# Varying a minibinder against a Thermodesulfobacteriota RNA-binding protein

The target is an RNA-binding protein from Thermodesulfobacteriota, or possibly one domain of it.

Target sequence: MCQAKIWVRVGSQEKEIAKDITQLEINGDELILKTFFEAPKRIKGKIKEIDFLKGKVLIESDVFPE

Starting binder sequence: MRIEKSVEEESENEIEARMRITSDDGDEVLLKFPGLKGEVAREVRGKSEREIAMLAQHLKFSPAQEREFRRALRELEREAAAQ

Computed backbone of the complex, before any changes:
Amino acid sequence: MCQAKIWVRVGSQEKEIAKDITQLEINGDELILKTFFEAPKRIKGKIKEIDFLKGKVLIESDVFPE
Amino acid sequence: MRIEKSVEEESENEIEARMRITSDDGDEVLLKFPGLKGEVAREVRGKSEREIAMLAQHLKFSPAQEREFRRALRELEREAAAQ
């Protein structure tokens, strides 16, 4: 499985907020980003774009996660 | 649900297959498969059941919509392979 890089867009700003994501899960309004080595991150947002060859996921949200 | 598909030539050896899915609620997801001509069709063909299920859950597909999505993926694979 390729490691994914997660970008979040808030308004006109985009930031890479995670890399090495091995699994993305849906739990209600939240997206749960899992790695091998860290606690999962939770983002309230919508998937807007997935680049399947490069492993990039763009999520639109109201706030950047910590 | 509306699905729009295309394959665009990015350079002499590179293409990008795209699928834009618009839900009944107006939510939109763009799926991009950029790469070398021979590799792109393989990548579209190789979408895993987990990836399909995750998108179906995120966009709240009915079973009929999931079947339509899978058909659209097969069509995109064929179009990419024809490049």

Nothing here comes from an assay: all structures and effects on binding are a model's predictions.

## Round 1: K32R

Binder K32, in strand 3, forms a salt bridge with target E49 and backbone hydrogen bonds with target I50 and F52. With K32R, computed binding goes up sharply, and this design replaces the start as the reference for comparison.

Arginine keeps those contacts and adds a salt bridge to target D51, while binder R50 gains a hydrogen bond to target Q23. Spanning two acids may help, though such a benefit can depend on the surrounding design.

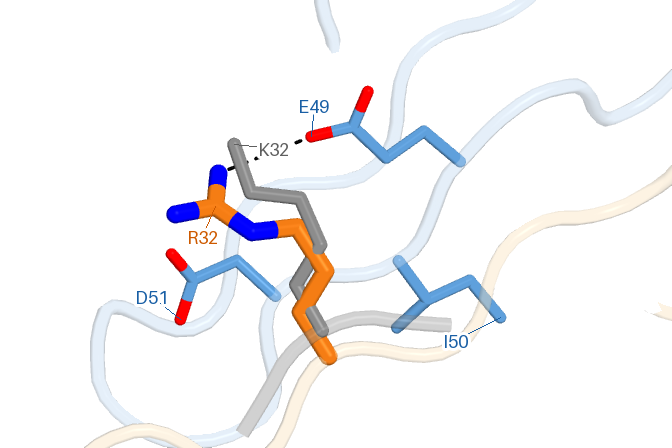
K32R, with the old side chain in gray, the new one in orange and target E49, I50 and D51 in blue. Only one of the repeated predictions is pictured each time, with dashes for its possible hydrogen bonds; a bond that most other predictions lack is treated as absent in the text.

## Round 2: Q57R

In helix 2, binder Q57 rests against target I26 and hydrogen-bonds to its backbone. Q57R is computed to be favorable and joins the reference. Arginine makes the same contacts, so they do not explain the gain.

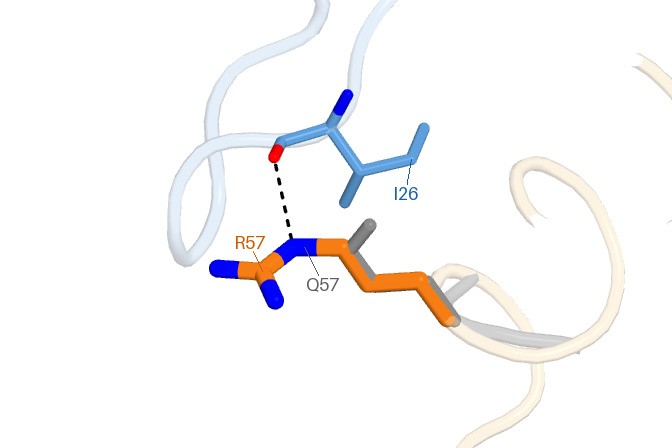
Q57R beside target I26.

## Round 3: R32N

R32N replaces the binder arginine that bridges target E49 and D51. Computed binding goes down steeply, and R32 stays.

Asparagine preserves the backbone pairing, hydrogen-bonds to E49 and touches D51, but forms neither salt bridge. A short, neutral side chain probably suits this acidic patch less than a long, positive one.

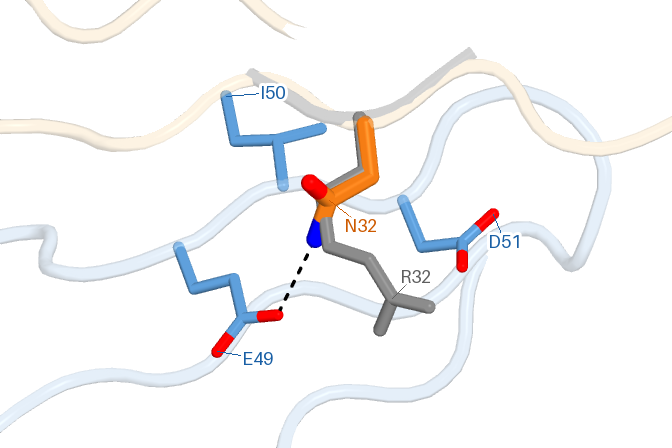
R32N with target E49, I50 and D51.

## Round 4: M54I

Binder M54, in helix 2, lies against a hydrophobic cluster of target L24, I26 and I47. M54I is computed to be unfavorable and is set aside.

Isoleucine retains L24 and I26 but loses I47. Elsewhere, binder E51 meets target M1, and binder R50 stops packing against target Q23. Methionine's longer, unbranched chain likely spans the cluster better.

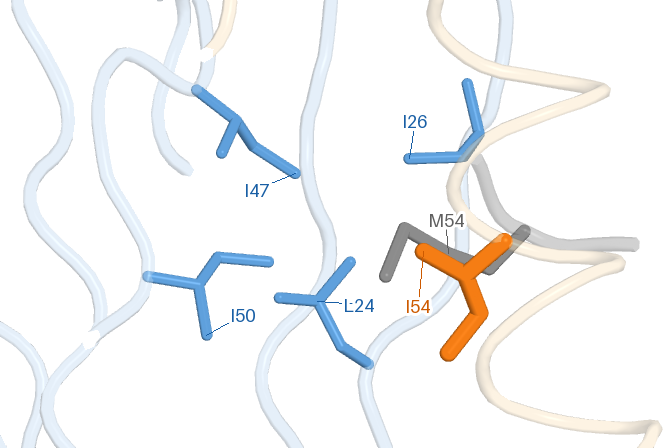
M54I among target L24, I26, I47 and I50.

## Round 5: L31V

L31V shortens a binder side chain in strand 3 that touches target I50 and F52. Computed binding holds about level, so the reference keeps leucine.

Valine reaches only F52, which binder E51 now also touches. The lost I50 contact may be minor, or offset by this new one.

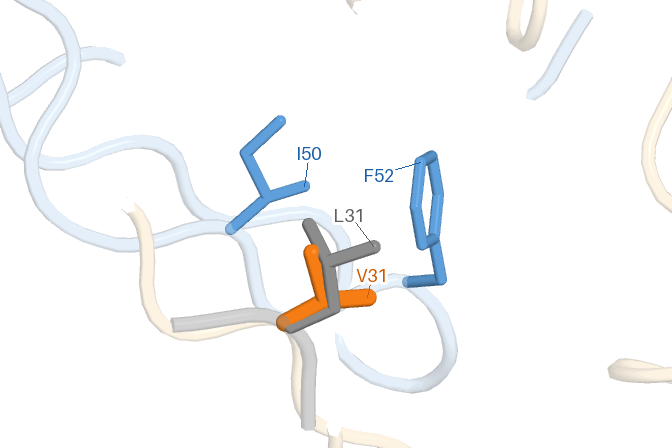
Binder L31V near target I50 and F52.

## Round 6: V29Y

Binder V29, on the same strand, sits against target I47. V29Y is computed to be strongly unfavorable, and valine remains.

The model cannot place the tyrosine reliably, so its contacts are unknown. One possibility is that the large ring does not fit the space that valine fills.

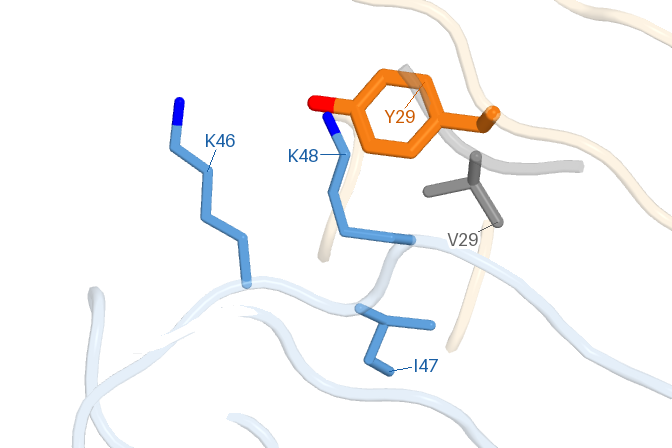
V29Y with target K46, I47 and K48.

## Round 7: D27Y

Binder D27, also in strand 3, lies against target K46 and forms a salt bridge with it. D27Y sends computed binding far down and is not kept.

Tyrosine touches target K46 and I47 and hydrogen-bonds to the I47 backbone, but the salt bridge disappears, as does binder R50's packing against target Q23. The added contacts apparently cannot replace the charge pair.

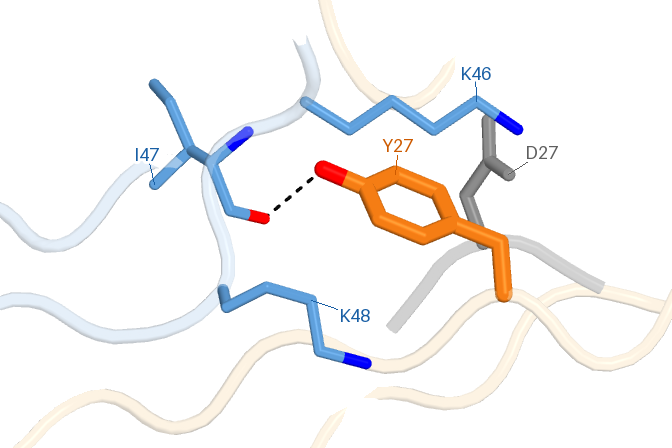
D27Y alongside target K46, I47 and K48.

## Round 8: R57E

R57E reverses the charge of the binder residue that contacts target I26 and bonds to its backbone. Computed binding barely moves, and R57 is retained.

Glutamate loses the hydrogen bond but still touches I26, while binder F33 picks up target L53. Positive charge is therefore an unlikely explanation for the gain in round 2.

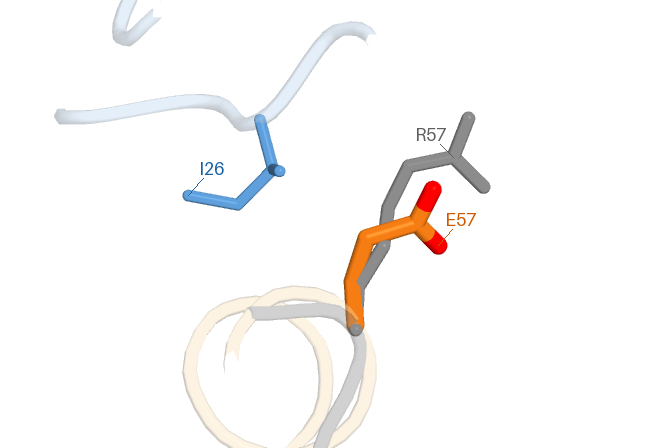
R57E next to target I26.

## Round 9: K47V

Binder K47 lies in a loop and leans on target F52. Computed binding goes up with K47V, which is carried into the reference.

Valine touches the same residue, so the contacts alone give no reason. Plausibly, a compact nonpolar group suits the aromatic ring better than a flexible, charged one.

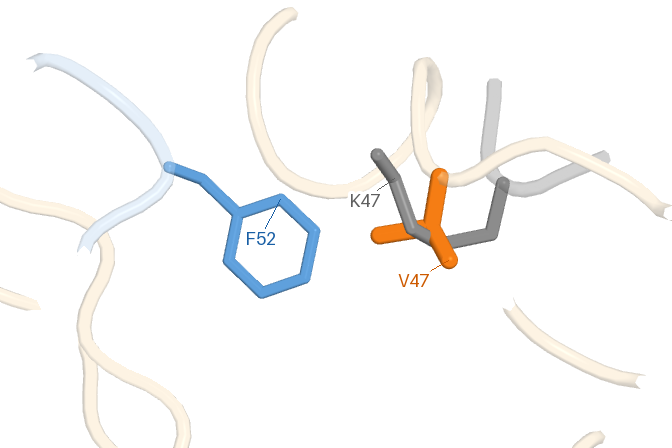
K47V beside target F52.

## Round 10: R32K

R32K restores the starting lysine where the binder's arginine pairs with target E49 and D51. The mutation is computed to be roughly neutral, leaving the reference as it is.

Lysine keeps the E49 salt bridge and backbone bonds but gives up D51. The contacts do not explain the contrast with round 1. With R57 and V47 now in the binder, the second bridge seems dispensable.

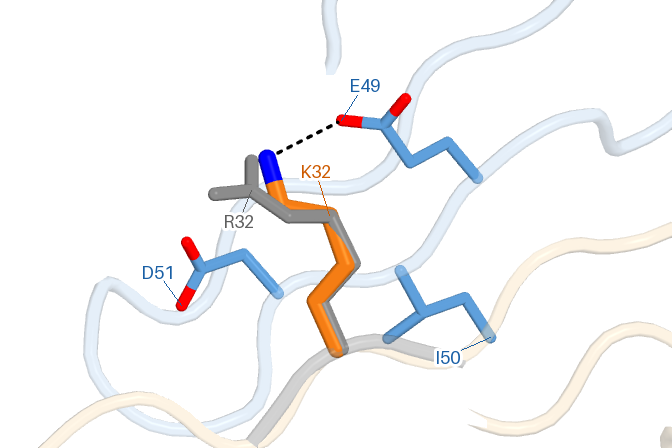
R32K with target E49, I50 and D51.

## Round 11: R50N

Binder R50, in helix 2, touches target Q23 and hydrogen-bonds to it. R50N leaves computed binding essentially unchanged and is not adopted. Asparagine makes no consistent target contact, suggesting that the link to Q23 contributes little.

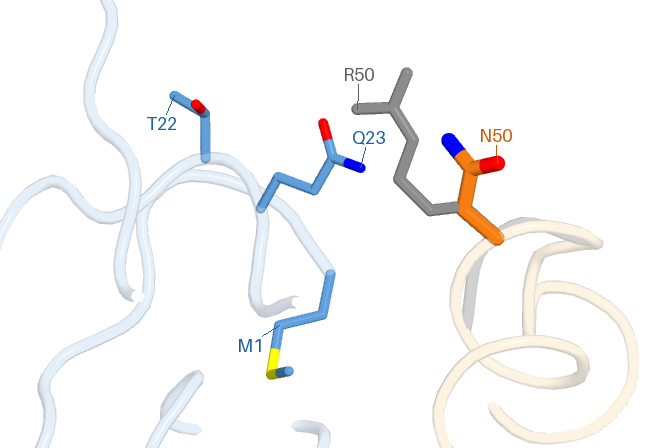
R50N with target M1, T22 and Q23.

## Round 12: P34M

In strand 3, binder P34 rests on target D51 and L53. Computed binding is much the same with P34M, so proline stays.

Methionine only grazes L53, but binder F33 and E39 now contact that residue, and binder R32 packs against D51. These neighbors may make up the difference.

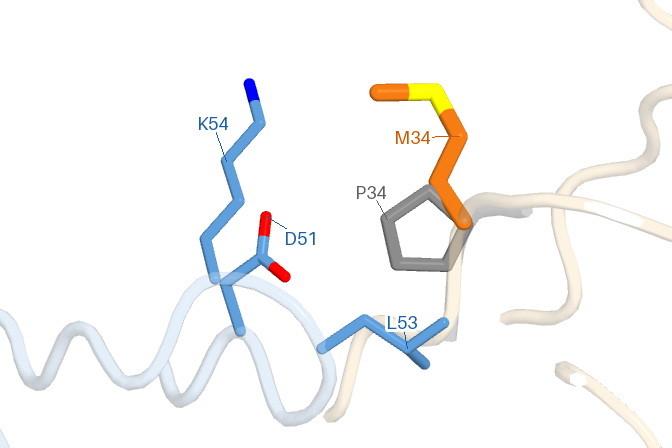
P34M near target D51, L53 and K54.

## Round 13: F33L

F33L removes the binder aromatic ring in strand 3 that meets target F52. Computed binding goes down, and the reference keeps F33.

Leucine still touches F52, but its neighbors shift. Binder R32 trades packing against target E49 for D51 and loses its D51 salt bridge, binder P34 leaves D51, and binder E51 gains target M1 and F52. Phenylalanine may both fit F52 better and help seat the strand.

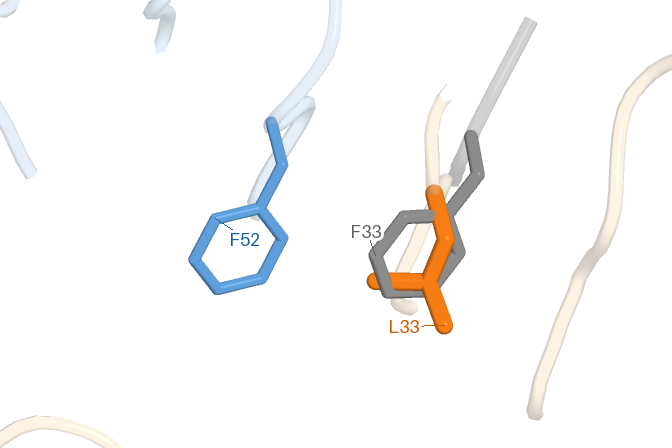
F33L against target F52.

## Round 14: M54G

M54G strips away the binder side chain that spans target L24, I26 and I47. It is computed to be highly unfavorable and is dropped.

Glycine merely brushes I26. Binder E28 gains a backbone hydrogen bond to target K48 and binder L55 reaches target I50, but the cluster loses its main cover, the likely cause. Glycine may also destabilize the helix.

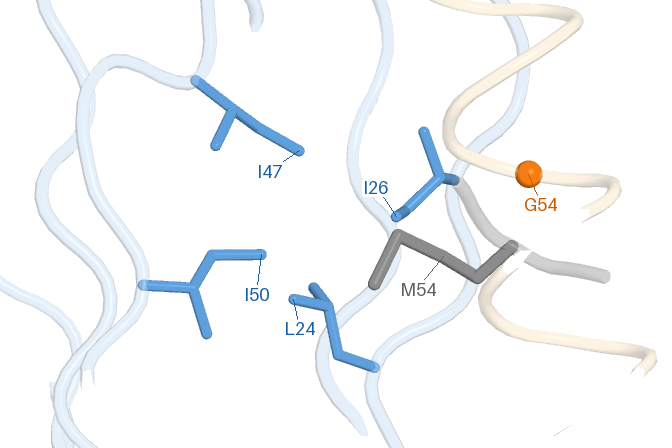
M54G among target L24, I26, I47 and I50.

## Round 15: H58V

Binder H58, in helix 2, contacts target I26, K46 and I47 and hydrogen-bonds to the I47 backbone. With H58V, computed binding goes down by a wide margin, so histidine remains.

Valine touches I26 and I47 but loses K46 and the hydrogen bond, and binder M54 loses all its hydrophobic partners. The short, branched residue may change how the helix sits.

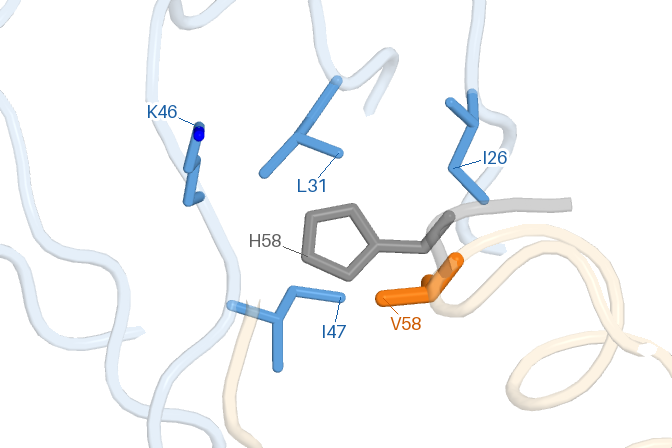
H58V with target I26, L31, K46 and I47.

## Round 16: H58M

H58M puts a flexible, nonpolar chain in place of the same binder histidine, against target I26, K46 and I47. The mutation is computed to be unfavorable, though less so than H58V, and is not kept.

Methionine likewise loses K46 and the hydrogen bond, but binder M54 holds its contacts and binder E28 gains a backbone bond to target K48. Together, the two rounds suggest that nonpolar packing cannot fully replace histidine's interactions.

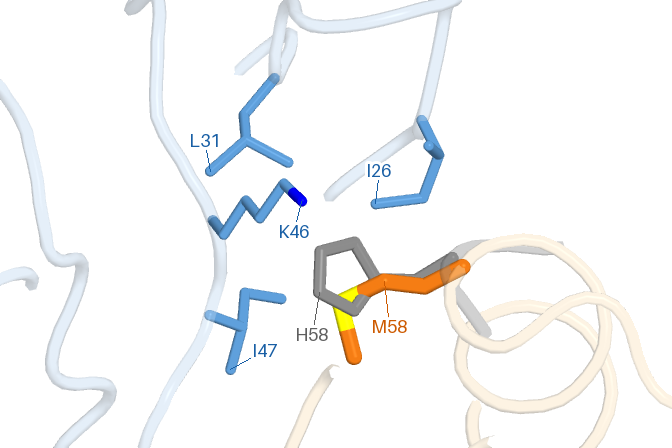
H58M with target I26, L31, K46 and I47.

## Round 17: A64E

Binder A64, in helix 3, has no stable contact with the target. A64E makes no appreciable difference to computed binding, and the reference stands. Glutamate finds no steady partner either, presumably because it lies outside the interface.

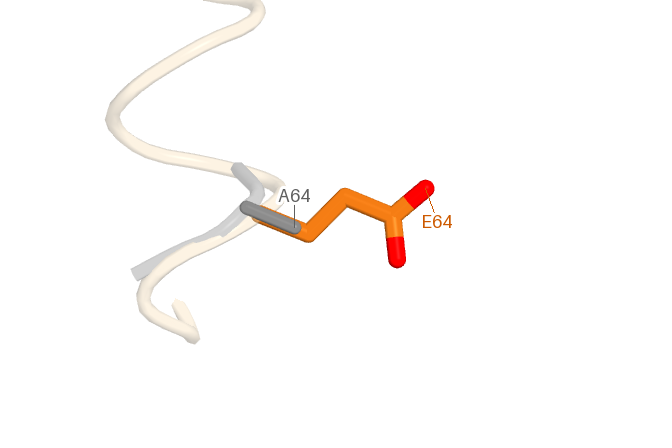
A64E, with no target residue close enough to show.

## The best design and what the target wants

The best design carries K32R, Q57R and K47V, and its computed binding is far above that of the start.

Final binder sequence: MRIEKSVEEESENEIEARMRITSDDGDEVLLRFPGLKGEVAREVRGVSEREIAMLARHLKFSPAQEREFRRALRELEREAAAQ

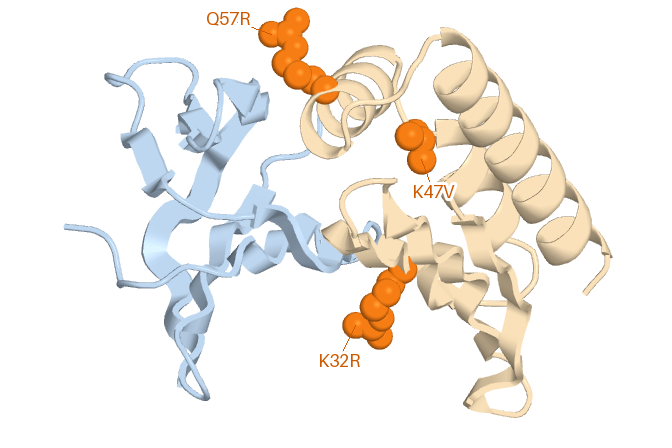
The final complex, with the target in pale blue, the binder in pale orange and the side chains changed by K32R, Q57R and K47V as orange spheres.

The predictions favor a binder strand that pairs its backbone, through L30 and R32, with target K48, I50 and F52, and matches the charges alongside. That means an acid at binder position 27 for target K46, and arginine or lysine at 32 for target E49.

They also favor closely fitted packing. Binder M54 spans target L24, I26 and I47, compact binder V29 meets I47, and binder H58 adds both packing and a hydrogen bond to the I47 backbone. Around target F52, the preferred binder residues are aromatic F33 and small, nonpolar V47. Binder position 57 does better with arginine than glutamine, although glutamate serves about as well as arginine. Positions 31, 34, 50 and 64 tolerate the one substitution tried at each.

For predicted binding, the binder changes to avoid are losing the charge at 27 or 32, placing a bulky ring at 29, shortening M54, and replacing the rings of F33 or H58 with aliphatic side chains.